The target is a tetracyclin repressor-like C-terminal domain-containing protein from Halomicrobium.

Target sequence: MLLEIYSREVESFTEQLRAELSEIGDDSEAIRLFFERYLAFFAENPYMDAARSIDDAFGLALETPERARAFERTLLEQQLPLIEQVQQHSDGPIAEMDPAIVFGFLRPLRSLHSDVQTSDRAYFEAVLDALVDVLVRGLTSNGPAEQVH

Starting minibinder sequence: MARRRRLSRAALRRGFDEMLAFIRRLAEENPGSPYGDFYDMLSELVDELFSTDNPAIDRIIENVYDVMRRHYERLRR

Here is the predicted structure of the unmutated complex.
């Protein structure tokens, strides 16, 4: 029931993101959009990251570990094709990576919550932005082949 | 013209561990602050970066280290 609702939200998000990515030819812009939309989706829907919340994770893990695994597999299966779509048109390092590894770099970033604001909010947002920027550039900008033309 | 000061993977891992230990102490000293979430995120990211020997990610490891080192030094002061 909750898992079905979450799966439909992920499907809707994935469909919209696929459409946006289909309009982008540049691999750096595409993977950046993917990372930014992914992080925004979980920031706006904290219930979807329930397995990462300590209190919610204990509740979910104790009741339905099989259902939690099924949801995570479904989430992964829906996101990998988006990364593969970017890979098909890239000359950068991302083209040679397992898309699951690329997703593995992105997934931890969603655990940096923007809690009720403190004086440090701007600091953490700047750190997150810098990490996304580094990952995007490292994955795409830099294949020696791109600089050859 | 390229100038190279490359830390080994082991030295990079030790530097990350140092930064993680400091951030962990901040989280323990400031319950309810964002430092706990920051520690969790950085720890998981570092583990992913070091989970493979693929040379294609070595540049990424170095760039993440440089970003984190810069912010760590500002946080520590």
């Amino acid at each position: 029931m909750l898992l079905e609702i979450y799966s439909r939200e992920v499907e809707s998000f994935t469909e919209q993101l696929r459409a946006e990515l289909s309009e982008i030819g540049d691999d750096s812009e595409a993977i950046r959009l993917f990372f930014e939309r992914y992080l925004a989706f979980f920031a706006e829907n904290p219930y979807m990251d329930a397995a990462r919340s300590i209190d919610d994770a204990f509740g979910l893990a104790l009741e339905t570990p099989e259902r939690a695994r099924a949801f995570e597999r479904t989430l992964l299966e829906q996101q990998l094709p988006l990364i593969e779509q970017v890979q098909q048109h890239s000359d950068g390092p991302i083209a040679e990576m397992d898309p699951a590894i690329v997703f593995g770099f992105l997934r931890p970033l969603r655990s940096l919550h923007s809690d009720v604001q403190t004086s440090d909010r701007a600091y953490f947002e700047a750190v997150l932005d810098a990490l996304v920027d580094v990952l995007v550039r490292g994955l795409t900008s830099n294949g020696p082949a791109e600089q050859v033309h | 013209m390229a100038r190279r000061r490359r830390l080994s993977r082991a030295a990079l891992r030790r530097g990350f561990d140092e930064m993680l230990a400091f951030i962990r102490r901040l989280a323990e000293e400031n319950p309810g602050s964002p430092y706990g979430d920051f520690y969790d995120m950085l720890s998981e990211l570092v583990d992913e970066l070091f989970s493979t020997d693929n040379p294609a990610i070595d540049r990424i490891i170095e760039n993440v280290y440089d970003v984190m080192r810069r912010h760590y030094e500002r946080l520590r002061r």

Nothing here is measured in a lab: every structure and outcome is a computer prediction.

## Variant 1

Binder D40 grazes target S111, while E48, also in helix 2, rests against target G104 and F105. What does D40R/E48M do?

Prediction: A large gain, and this becomes the working design. R40 makes no lasting target contact, while M48 keeps G104 and F105. Methionine probably suits this nonpolar patch better than a carboxylate, though either change could contribute.

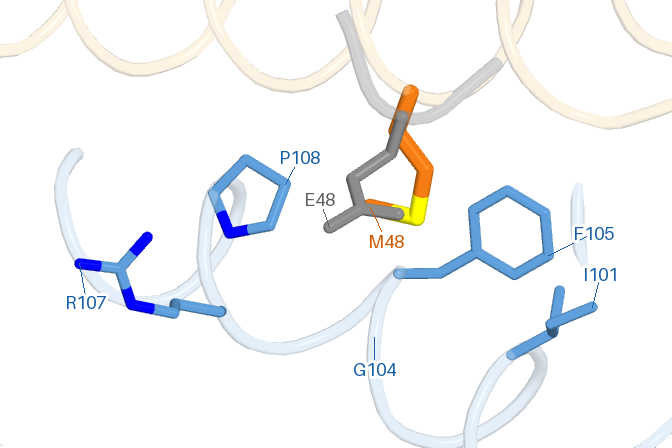
E48M near target G104 and F105, with the old side chain gray, the new one orange and target residues blue. Dashes in these pictures mark polar contacts in a single prediction; the text follows the consensus of the predictions, so the two can differ.

## Variant 2

In helix 2, binder F38 lies against target L112, F124 and V127, and binder L49 against F105. How does F38L/L49A fare?

Prediction: A large loss, so neither change is kept. The binder has no reliable placement. Shrinking both hydrophobic side chains without compensating elsewhere may leave too little packing.

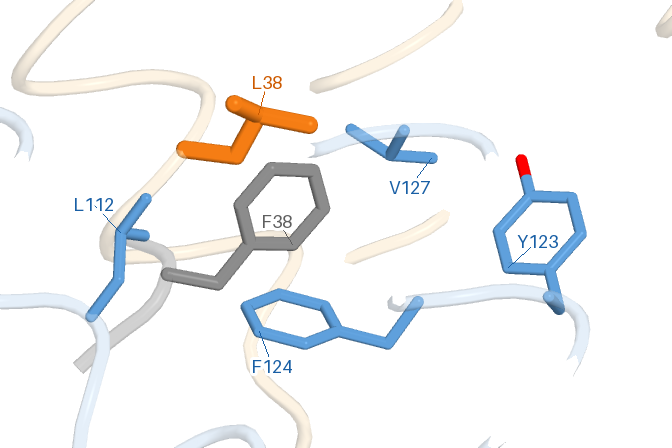
F38L near target L112, F124 and V127.

## Variant 3

Binder P34 meets target T118 and F124, near the F38 site. Binder M41 nestles among target P108, L109, L112 and L131, while R59 skims target G143. What follows from P34M/F38Q/M41W/R59G?

Prediction: The set is very harmful and is dropped. The binding arrangement is uncertain, but glutamine may be too polar for its hydrophobic surroundings, and tryptophan too bulky.

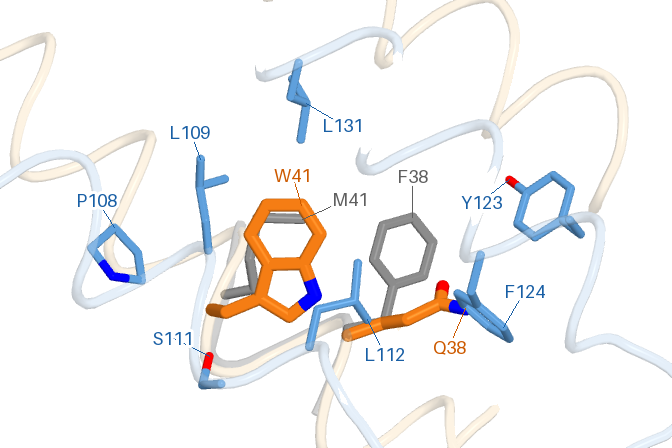
M41W and F38Q, overlaid on the earlier pose, near target P108, L112 and F124.

## Variant 4

Binder D37 brushes target S111 and L112. In helix 3, H71 contacts target Y123, A126 and V127, with a backbone hydrogen bond to Y123. What about D37Q/H71L?

Prediction: The loss is large, and the working design stands. No dependable complex emerges. Losing histidine's fit against Y123 is a plausible cause, although it is not tested alone.

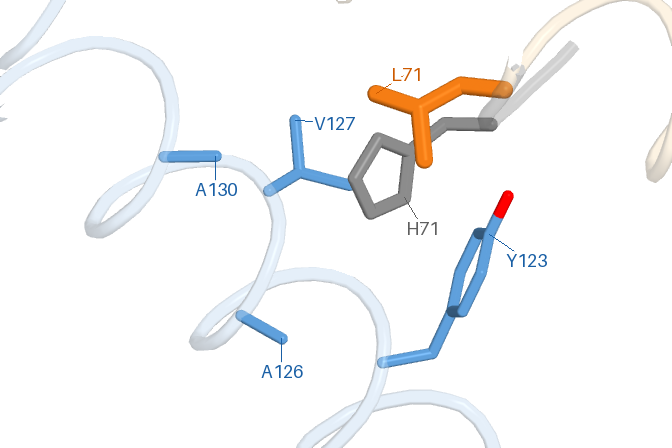
H71L near target Y123, A126 and V127.

## Variant 5

Binder M68, in helix 3, touches target V127 and L131, sharing V127 with binder F38. How does F38V/M68F compare?

Prediction: Another large loss, and both changes are discarded. The binder's position is unresolved. Valine may be too short to reach target F124, and a rigid ring at 68 may fit poorly.

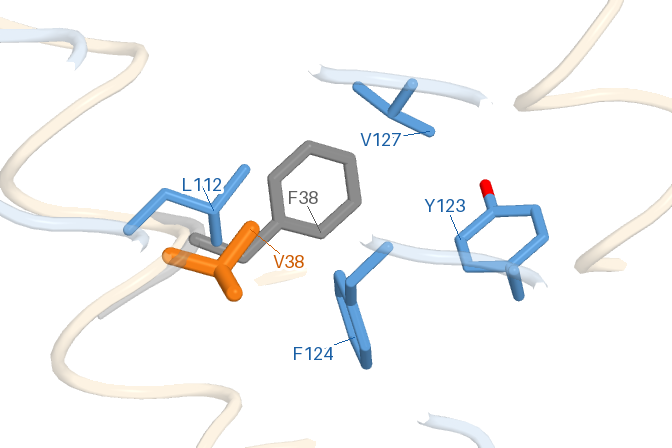
F38V, overlaid on the earlier pose, near target L112, F124 and V127.

## Variant 6

Binder L42, a turn beyond F38, has no consistent target contact. Loop residue T52 meets target I101, and N63 in helix 3 meets target V134. What comes of F38L/L42F/T52I/N63G?

Prediction: A gain, and all four changes enter the working design. L38 retains only target F124, while F42 reaches V127 and L131. I52 lightly touches target I101 and F105, as G63 does V134.

Elsewhere, binder R59 gains a hydrogen bond to the backbone of target S141, I60 gains target L135, and V67 gains target L131. Binder M68 loses V127 and L131, and H71 loses its backbone hydrogen bond. The ring at 42 may take over packing from positions 38 and 68, which could explain why F38L is accommodated here, but no single change can be credited.

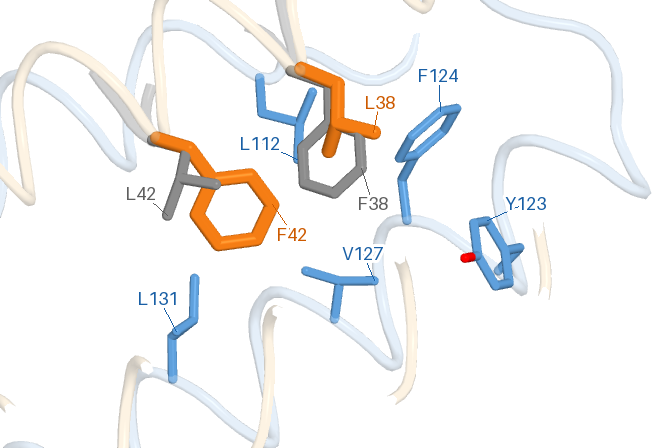
F38L and L42F near target F124, V127 and L131.

## Variant 7

Binder D37 still brushes target S111 and L112, and L49 leans on target F105. What happens with D37Q/L49A?

Prediction: The pair is harmless but brings no gain, so it is not adopted. Q37 grazes L112, and A49 scarcely reaches F105. Binder L45 now contacts F105, perhaps making up for the missing leucine.

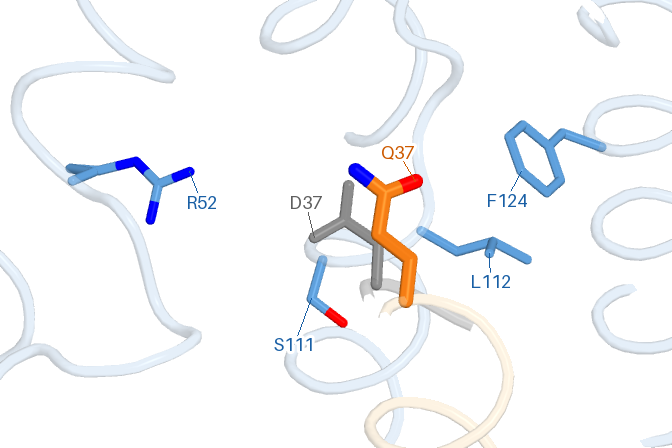
D37Q near target S111 and L112.

## Variant 8

Binder P34 sits against target F124, a turn before the loosely engaged D37. Does P34G/D37Q make a difference?

Prediction: Essentially none, and the working design stays. G34 largely lets go of F124, while Q37 contacts target D115 and hydrogen-bonds to it. These effects may cancel, or both may be minor.

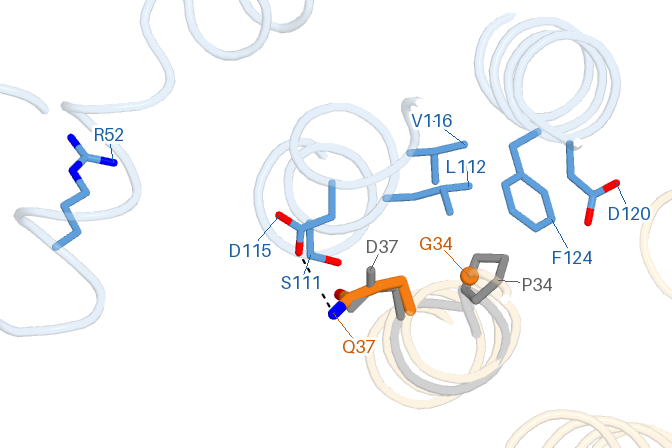
D37Q and P34G near target D115 and F124.

## Variant 9

Binder M41 and F42 both press on target L131, while D37 and I52 touch the target only lightly. What is the effect of D37K/M41F/F42E/I52K?

Prediction: A large loss, with nothing carried forward. The binder finds no convincing pose. A charge facing target V127 and L131 is probably costly, and phenylalanine may not fit where flexible M41 does.

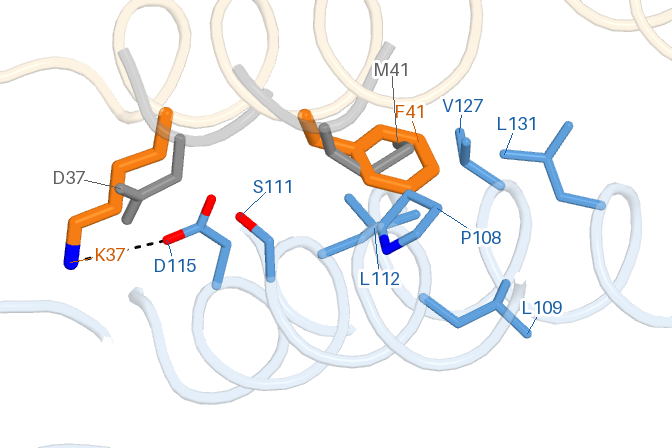
M41F and D37K near target P108, L112 and D115.

## Variant 10

Binder F42 contacts target V127 and L131, E44 contacts P108, and L45 contacts P108, L109 and L131. Binder G63 skims target V134. Where does F42Y/E44Y/L45I/G63A lead?

Prediction: To a large loss, so the set is rejected. There are no trustworthy new contacts to read. A buried hydroxyl at 42 or a beta-branched side chain at 45 might disturb the hydrophobic center.

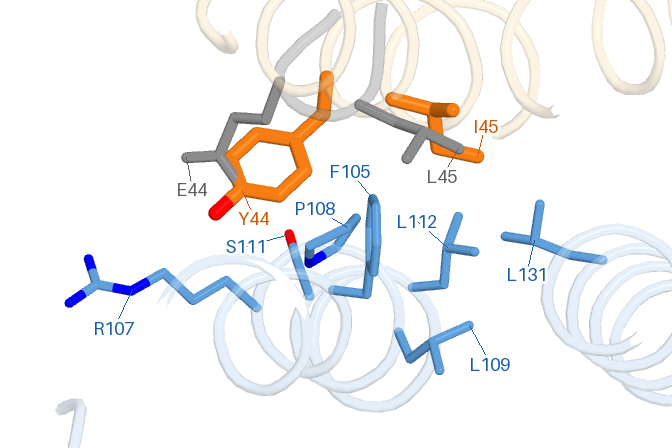
L45I and E44Y near target P108, L109 and L131.

## Variant 11

Binder P34 and D37 lie by target F124 and L112, respectively. M48 covers target I101, G104 and F105, and V67 meets target A130 and L131. How does P34F/D37W/M48I/V67Y turn out?

Prediction: It is very harmful, and the working design is unchanged. The complex is poorly defined. Three new aromatic side chains may crowd the interface, and isoleucine may lack methionine's reach.

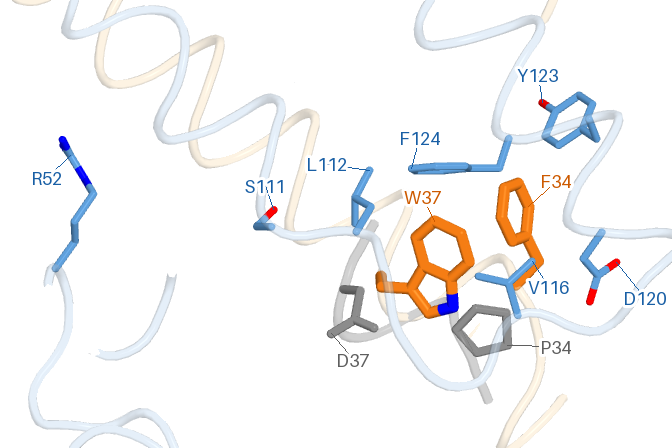
D37W and P34F near target L112, D120 and F124.

## Variant 12

Binder I60, in helix 3, fits against target L135, G138 and L139. M41 and E44 share target P108, while terminal M1 has no regular partner. What would M1H/M41F/E44D/I60V do?

Prediction: The variant suffers a large loss and is set aside. Its placement is unreliable. M41F is again a suspect, though shortening residues 44 and 60 could also weaken packing.

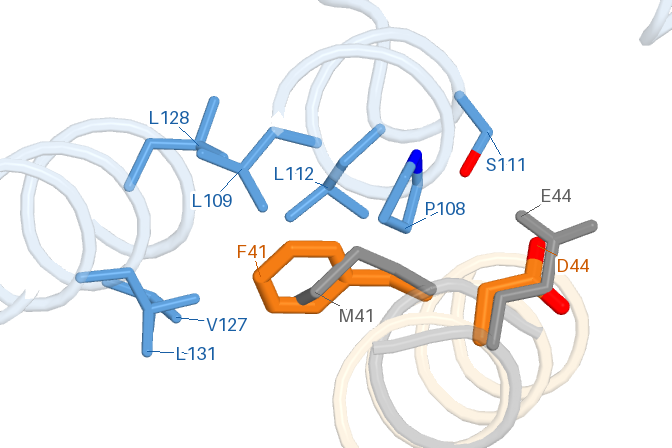
M41F and E44D, overlaid on the earlier pose, near target P108, L109 and L112.

## Variant 13

Binder A56 touches target P93, and H71 contacts and hydrogen-bonds to target Y123. What if both change along with the pair on target P108, giving M41L/E44W/A56V/H71F?

Prediction: The loss is again large, and none is retained. No clear binding mode appears. Branched leucine may fit the M41 site poorly, and phenylalanine's side chain cannot hydrogen-bond as histidine's can.

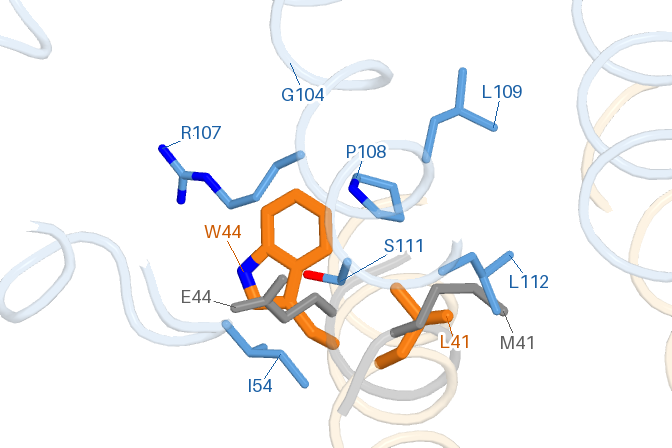
M41L and E44W near target R107, P108 and L112.

## Variant 14

Binder I57 rests on target M97 and F105, and R59 hydrogen-bonds to the backbone of target S141. D37 and E44 sit by target L112 and P108, respectively. How about D37H/E44L/I57W/R59H?

Prediction: A loss, so the working design holds. H37 meets target V116, L44 keeps P108, and W57 adds I101. Binder L45 and I52 gain packing with target F105 and I101, respectively. However, H59 loses the hydrogen bond and I60 loses target L135, suggesting that helix 3 sits less well despite the added contacts.

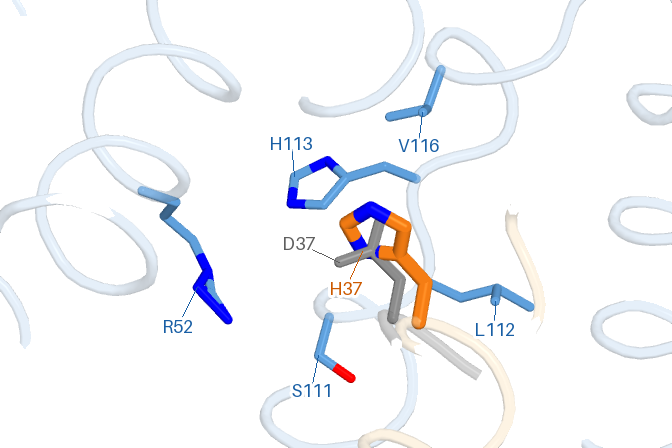
D37H near target S111, L112 and V116.

## Variant 15

Binder R4, in a loop, has no persistent target contact, and D37 just reaches target S111 and L112. What does R4Y/D37Q bring?

Prediction: The effect is neutral, and the pair is not kept. Y4 remains unengaged. Q37 meets target F124 and P34 gains target D120, while binder L38 loses F124 and R74 loses target Y123. These exchanges may balance out.

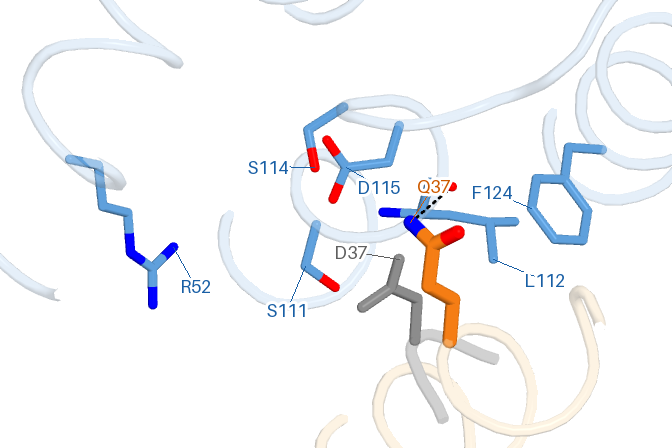
D37Q near target L112, D115 and F124.

## Variant 16

Binder P34 contacts target F124. Along helix 3, A56 meets target P93, I60 meets L135, G138 and L139, and R74 meets Y123. What results from P34A/A56K/I60F/R74K?

Prediction: A large loss, leaving the working design in place. The binder cannot be positioned with confidence. Larger side chains at 56 and 60 may push helix 3 away from the target.

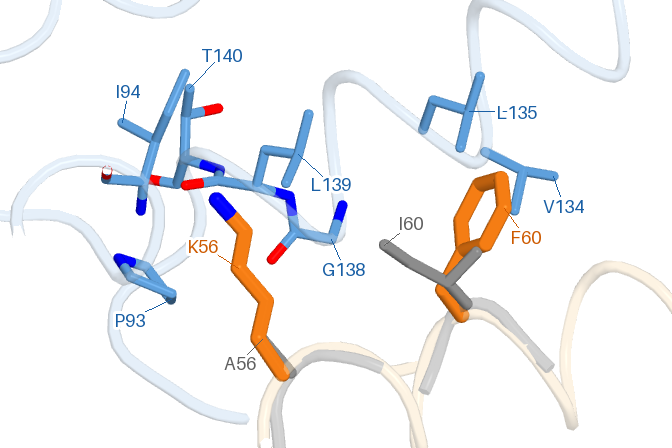
I60F and A56K, overlaid on the earlier pose, near target P93, G138 and L139.

## What the predictions favor

The best design carries F38L/D40R/L42F/E48M/T52I/N63G, a large predicted gain over the start, and its interface is confidently modelled.

Final sequence: MARRRRLSRAALRRGFDEMLAFIRRLAEENPGSPYGDLYRMFSELVDMLFSIDNPAIDRIIEGVYDVMRRHYERLRR

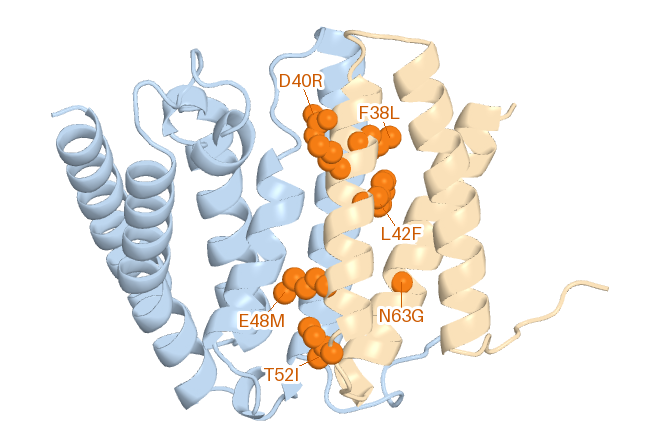
The final complex, with the target pale blue, the binder pale orange and side chains that differ from the start as orange spheres.

The predictions favor a closely fitted hydrophobic face across two binder helices. On helix 2, M41 and L45 cover target P108, L109 and L131, aromatic F42 meets V127 and L131, and flexible M48 covers I101, G104 and F105. Position 38 appears to suit phenylalanine, or leucine when F42 is present.

On helix 3, the favored pattern is small A56 against target P93, with aliphatic I57, I60, V64 and V67 along the nonpolar surface. Polar R59 and H71 supply hydrogen bonds to target S141 and Y123, respectively.

Binder positions 4, 34, 37 and 49 tolerate some substitution without predicted benefit. The predictions disfavor polar groups at 38 or 42, extra bulk at 56, 60 or 67, and replacement of M41, E44 or H71. Because every variant combines changes, these preferences for individual positions remain inferences.